Mutating a nanobody against the copper chaperone CopZ

The target is the copper chaperone CopZ from Maribacter, possibly a single domain of it: MKIKALTLLLFIAFISCNSSKKSISSSDKTIVATTNNTAIILIEGMACQEGCANKIQTNLLQIDGIEEATISYEKAKGEVVFNPNKVSSETILKTITNTKVKDYVYTIKNVEIKK

The starting binder is this nanobody, numbered sequentially along its chain: EVQLLESGGGLVQAGDSLRLSCAASGRTSDLASMGWFRQAPGKEREFVAAIILYNDKTYYADSVKGRFTISRDNAKNTVYLQMNSLKPEDTAIYYCAANRALVIDNIRSEELYNYWGQGTQVTVSS

Predicted complex (target, then binder):
């Protein structure tokens, strides 16, 4: 009971009272969640995680609208979470194929966009 | 969530040229490719041409290679089909199609495409 009672006191500290009420509604989180899409991308031509995949990942994460990017050499795959109102899947794919590491050529074999 | 609107169809004579347009609207940022299919009376709908949006690579049915060209404008929400040297066998309803998935081996398969226009009639008289 003690720790849970202490957390209830933290709620009083939030009080937040006024402001917190309106902002905490779960509908706010729903709106954000419904705007992001996930691109599952099969990528050929990466030679290693550190040189190729991590460079692609770094370039993607610099783009406004990319929330997460995970590029795996071992799986030959990228998973990119993005806001389609800020960035297009076209831009994501171009960024991958335009990433410069030596003479490596990155090509897209498959992409699937999930909501 | 994506709307496709074809235009530019009509009646022409064999040997003429015609340019079809497909305007995409709505949530277009997720599109991976766009293409054209056609359906002649009493026949199955068949692939004509496709363009991959991120690199502009194009694909054609053998029956139209060298005569038809698929392209897109700088706005990248509109795709064109330039049809040259038209033949009576090109007579069909032409459908614009788009998808959010890209599978290179299946780019010619209508089942890849999630969004379809209403179609525009092209009639080539001899």
């Amino acid at each position: 009971m003690k720790i849970k009672a202490l957390t209830l006191l933290l709620f009083i500290a939030f009080i937040s009272c006024n402001s917190s009420k309106k902002s905490i509604s779960s509908s706010d989180k729903t709106i954000v969640a419904t705007t992001n899409n996930t691109a599952i991308i099969l990528i050929e031509g990466m030679a290693c995680q550190e040189g190729c995949a991590n460079k692609i990942q770094t370039n993607l994460l610099q783009i406004d609208g990319i929330e997460e990017a995970t590029i795996s050499y071992e799986k030959a795959k990228g998973e990119v979470v993005f806001n389609p109102n800020k960035v297009s899947s076209e831009t994501i794919l171009k960024t991958i194929t335009n990433t410069k590491v030596k003479d490596y050529v990155y090509t897209i074999k498959n992409v699937e966009i999930k909501k | 969530e994506v709307q496709l609107l074809e235009s530019g169809g009509g009646l022409v004579q064999a040997g003429d040229s015609l340019r079809l347009s497909c305007a995409a609207s709505g949530r277009t940022s997720d599109l991976a490719s766009m293409g054209w299919f056609r359906q002649a009376p009493g026949k199955e709908r068949e692939f004509v041409a496709a363009i991959i949006l991120y690199n502009d690579k194009t694909y054609y049915a053998d029956s139209v290679k060298g005569r038809f060209t698929i392209s897109r404008d700088n706005a990248k929400n509109t795709v064109y089909l330039q049809m040259n040297s038209l033949k009576p066998e090109d007579t069909a309803i032409y459908y614009c199609a788009a998808n959010r998935a890209l599978v290179i081996d299946n780019i010619r398969s209508e089942e890849l495409y999630n969004y379809w226009g209403q179609g525009t009639q092209v009639t080539v008289s001899s």

All structures and outcomes here are computed predictions, and none has been checked by experiment.

What does S29G do in the binder's CDR1 loop? The calculation disfavors it. S29 hydrogen-bonds to target P84 and S89 and rests against target S88, whereas the glycine candidate cannot be placed reliably. Glycine removes the side chain and may loosen the loop.

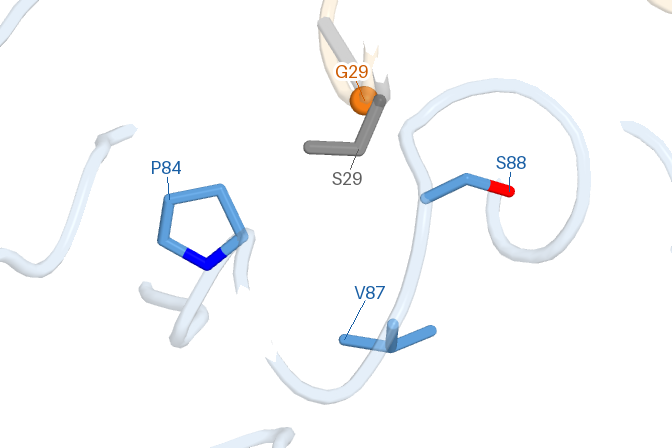
S29G near target P84, V87 and S88, with the old side chain gray, the new residue orange and the target blue. The close-ups each come from a single predicted structure, whose polar contacts are dashed; the discussion ignores those that don't recur across predictions.

How do R27Y in CDR1 and I104F in CDR3 fare together? The pair is inferior by the score. R27 only grazes target T35, N37 and P84, as I104 does target I108 and K109. With both aromatic rings the placement becomes uncertain, which such light contacts do not explain.

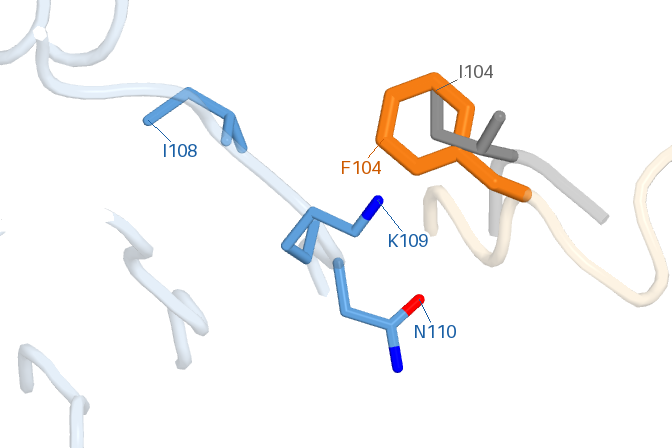
I104F beside target I108, K109 and N110.

What comes of Y54F in CDR2? Binding is less likely, by the model. Y54 lies against target E90, L93, T97 and I108, and no dependable arrangement emerges with F54. Only the hydroxyl is removed, suggesting that a polar tip suits this partly polar surface.

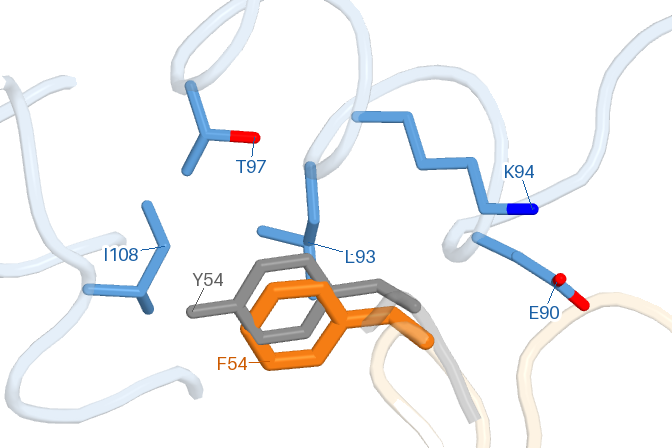
Y54F with target E90, L93, K94, T97 and I108.

What happens with D30T in CDR1? It is favored by the calculation and enters the parent sequence, the best design so far. D30 hydrogen-bonds to target N37 and touches target I113, while T30 keeps only the I113 contact. An uncharged side chain with a methyl group may suit that hydrophobic neighbor enough to outweigh the lost bond.

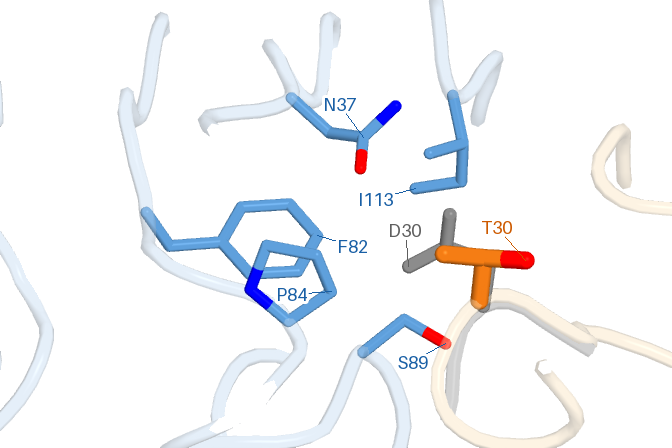
D30T among target N37, F82 and I113.

How does the model treat S29L in CDR1 with L102G in CDR3? It finds this candidate far less likely to bind. In the parent, S29 bonds to target P84 and S89, and L102 meets target V111 through both packing and a backbone hydrogen bond. With both sites altered, the binder has no clear placement.

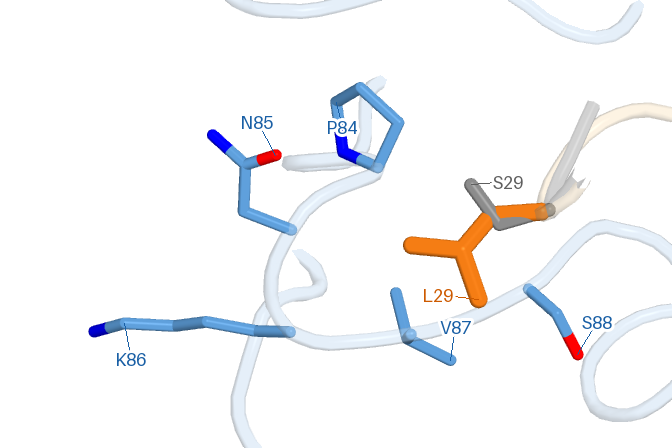
S29L laid onto the earlier design's pose, near target P84, V87 and S88.

What about S29L alone? It is far inferior by the score, again without a reliable fit, so this mutation suffices for a large loss. Since glycine also fares poorly, serine's small size and hydroxyl probably both suit the target loop around P84 and S88.

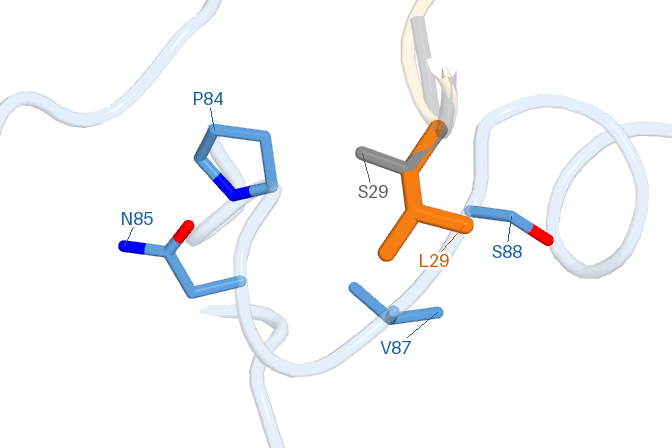
S29L beside target P84, N85, V87 and S88.

What is the effect of N106L in CDR3? The score is essentially unchanged, and the parent sequence stays. Neither asparagine nor leucine keeps in contact with the target, so the added hydrophobic surface seems to have no partner.

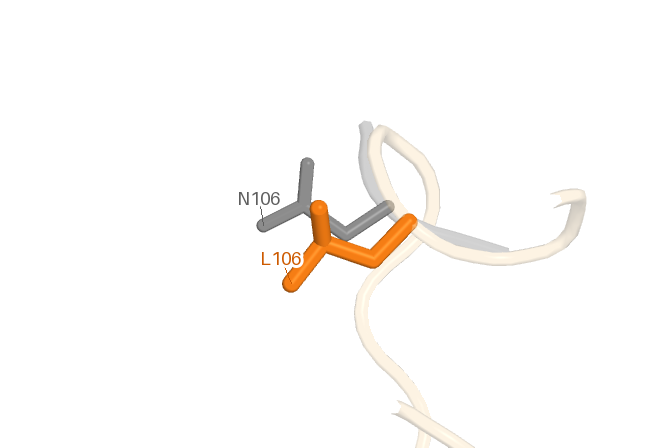
N106L, with no target residue close enough to draw.

How does L102W fare in CDR3? It is disfavored by the calculation. Leucine's packing and backbone hydrogen bond with target V111 give way to glancing contact with target N110 and V111. The bulky ring may keep the two backbones from pairing.

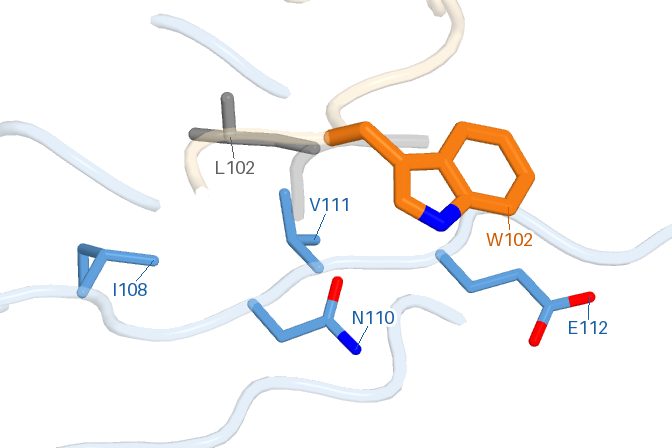
L102W with target I108, N110, V111 and E112.

What follows from L31G in CDR1? By the model, binding becomes far less likely. The L31 backbone hydrogen-bonds to target S89, and the G31 complex is too uncertain to read. Glycine could form the same bond, so the cost may come from a more flexible loop.

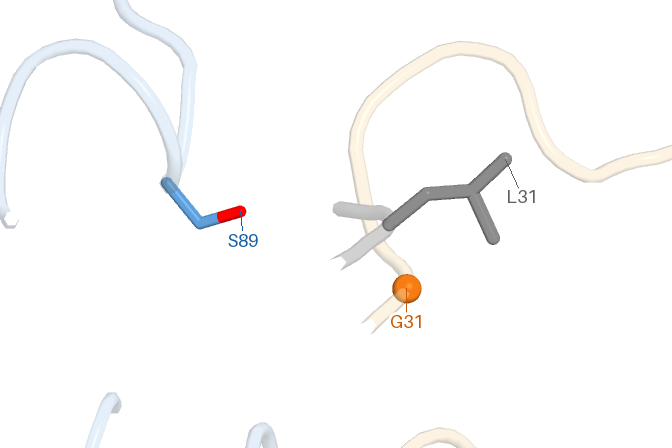
L31G next to target S89.

Where do Y54R in CDR2 and L102I in CDR3 leave the design? It is strongly disfavored by the calculation. The parent sets Y54 against the target helix around L93 and L102 against target V111, but this candidate finds no convincing fit. A charge near hydrophobic residues or branching beside the paired backbone could be responsible.

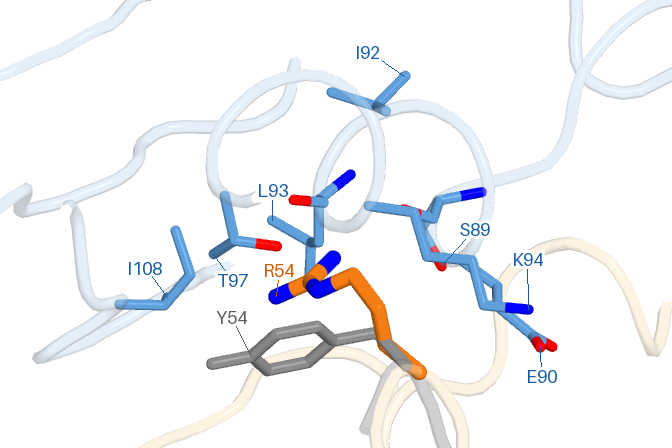
Y54R laid onto the earlier design's pose, near target E90, L93, K94 and T97.

What do L102P and I104N do in CDR3? The candidate is far inferior by the score and cannot be positioned with confidence. Proline lacks an amide hydrogen and may disrupt the backbone pairing of L102 with target V111. Asparagine also adds polarity where I104 brushes target I108 and K109, so the cause is not isolated.

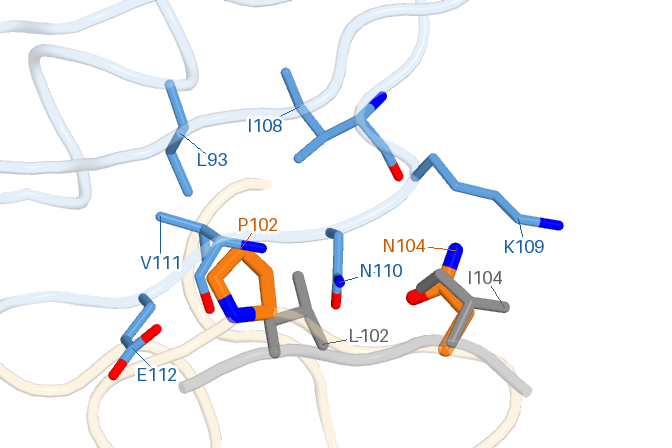
L102P and I104N laid onto the earlier design's pose, along target I108 to E112.

How does T30K in CDR1 compare with the parent sequence? The calculation strongly disfavors it. T30 sits against target I113, while lysine leaves the binding arrangement unresolved. Threonine outperforms both aspartate and lysine, which suggests that this spot prefers a compact, uncharged residue.

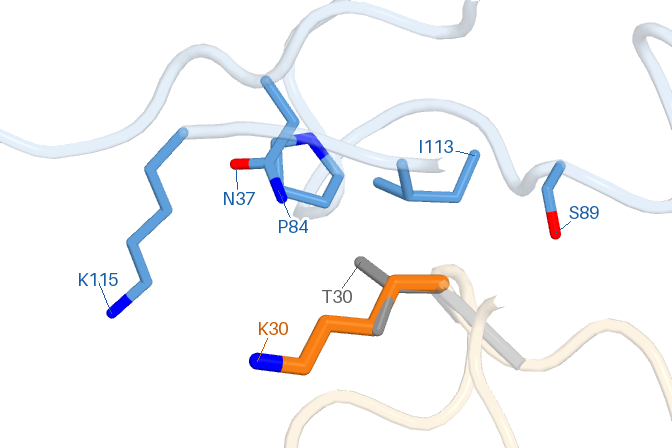
T30K near target N37, I113 and K115.

What does R100F change in CDR3? The candidate is about as likely to bind, by the model, and is not kept. R100 touches target I113 and shares a backbone hydrogen bond with it, while F100 retains only the packing. Hydrophobic contact from the ring may offset the missing bond.

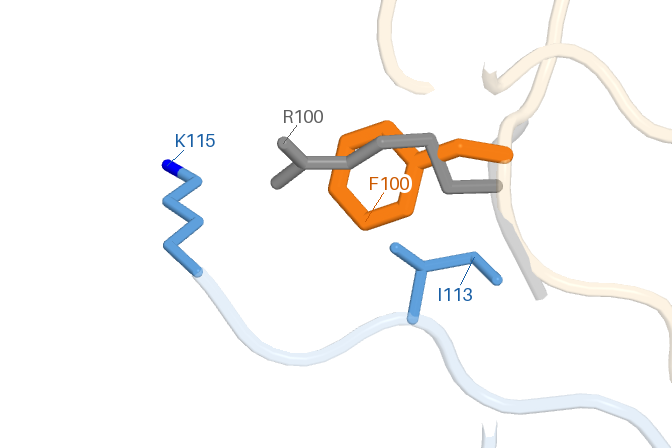
R100F beside target I113 and K115.

What comes of A32I in CDR1? It is far superior by the score and joins D30T in the parent sequence. A32 scarcely reaches target S89 and V111, whereas I32 presses against target V111 and I113, and binder T30 gains contact with target F82. The larger side chain appears to fill a hydrophobic gap that alanine leaves open.

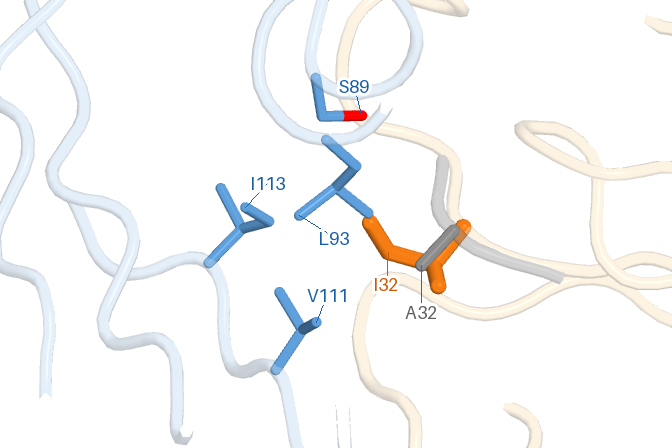
A32I among target S89, L93, V111 and I113.

How does the model treat L31P in CDR1? It rates binding far less likely. In this parent L31 only brushes target S89, and P31 has no lasting contact. Nearby, however, binder S29 loses its hydrogen bond to target P84, its packing with S88 and its backbone pairing with S89. Together with the glycine result, this suggests that L31 maintains the loop's shape.

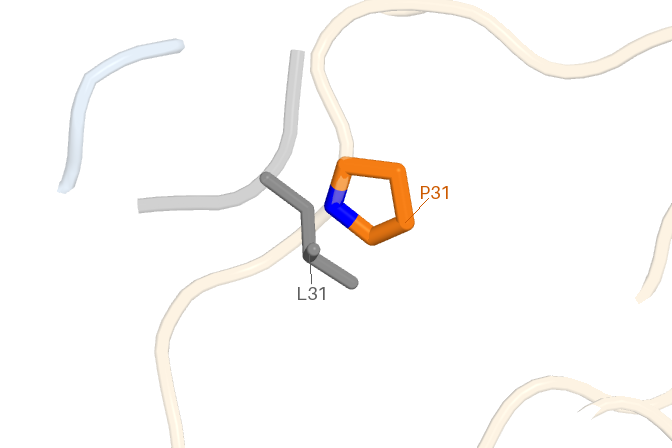
L31P, with no target residue near enough to show.

What happens with T30M in CDR1 and L102S in CDR3? The calculation disfavors the pair. M30 keeps threonine's contact with target I113 but not F82, and S102 keeps the backbone bond to target V111 without leucine's packing. Binder Y54 also loses touch with target K94. Thinner packing is a plausible cause, though it cannot be assigned to either mutation.

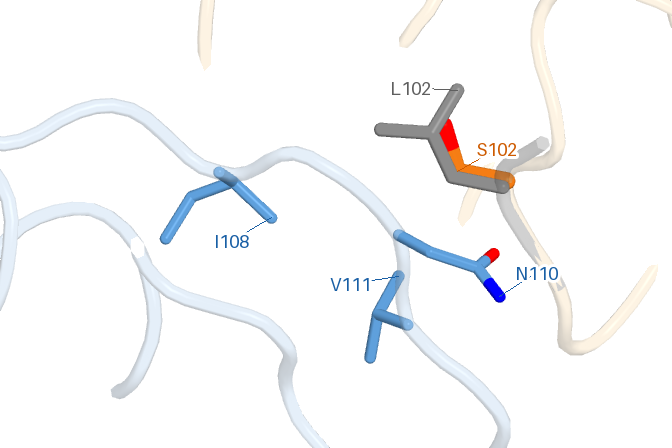
L102S with target I108, N110 and V111.

What is the effect of Y54M in CDR2? It is inferior by the score. Methionine stays against target L93 and I108 and adds T97, but gives up E90 and K94, while binder L102 loses its packing with target V111. As with phenylalanine, hydrophobic character alone seems an incomplete substitute for tyrosine.

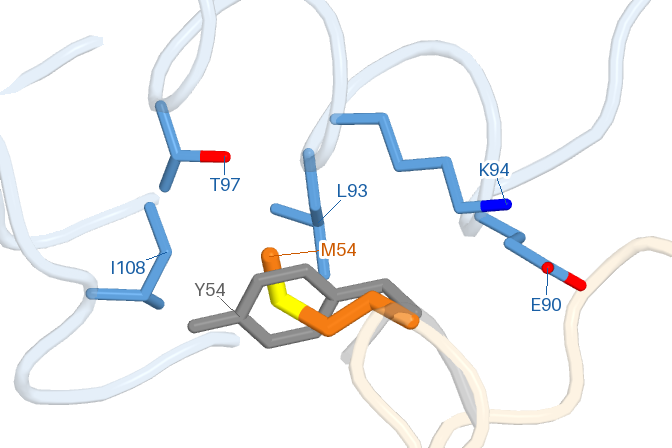
Y54M facing target E90, L93, K94, T97 and I108.

How do K57S in CDR2 and L112E in CDR3 fare together? They are favored by the calculation, and both enter the parent sequence. Neither position holds a contact with the target before or after. Elsewhere, binder A101 gains packing with target E112, and binder I104 gains packing and a backbone hydrogen bond with target K109. Binder R100 and L102 lose their packing with target I113 and V111, respectively. CDR3 seems to settle differently along the target strand, but the contacts do not show why or which mutation matters.

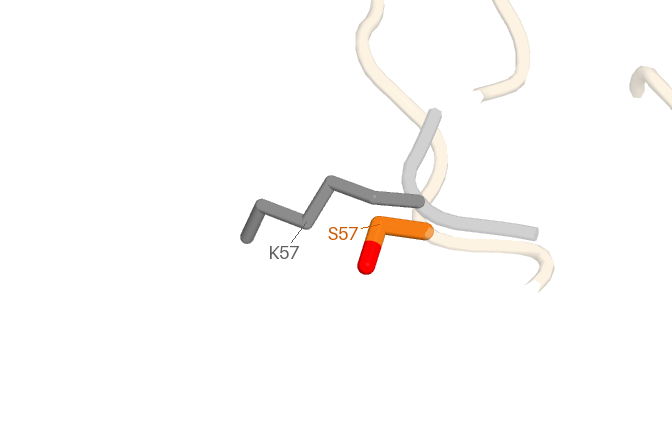
K57S, with no target residue within drawing range.

The best design overall carries D30T, A32I, K57S and L112E, is far superior to the start by the score, and has a confidently predicted interface: EVQLLESGGGLVQAGDSLRLSCAASGRTSTLISMGWFRQAPGKEREFVAAIILYNDSTYYADSVKGRFTISRDNAKNTVYLQMNSLKPEDTAIYYCAANRALVIDNIRSEEEYNYWGQGTQVTVSS

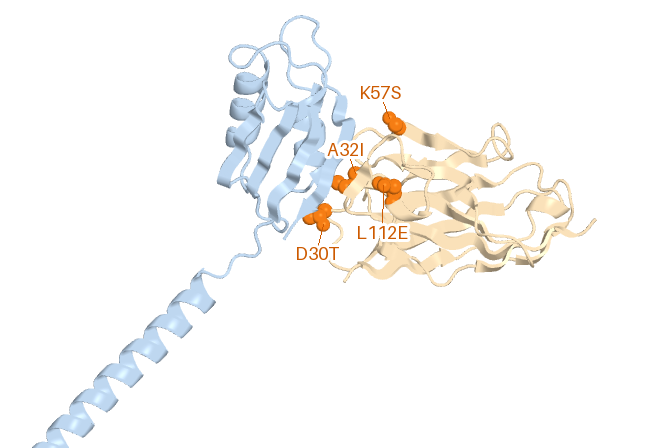
The final complex, with the target pale blue, the binder pale orange and the side chains that differ from the start as orange spheres.

Against this target, the predictions favor a CDR1 that combines hydrogen bonding with hydrophobic packing. Small, polar S29 bonds to target P84 and S89, and L31 probably supports the loop. Compact, uncharged T30 and hydrophobic I32 cover target F82, V111 and I113, with I32 bringing the largest predicted gain.

On the target helix, the model prefers tyrosine at binder position 54, offering both a ring and a polar tip, while framework R72, never varied, forms a salt bridge with target E90. In CDR3, the backbones of R100, L102 and I104 pair with target I113, V111 and K109. Position 100 tolerates phenylalanine, but no candidate that replaces L102 matches its parent. Binder S57 and E112 are favored as a pair, apparently indirectly.

The predictions argue against glycine or leucine at binder position 29, charge at 30, glycine or proline at 31, a purely hydrophobic side chain at 54 and a bulky ring at 102. They favor filling the target's hydrophobic patch while preserving the backbone hydrogen bonds around it.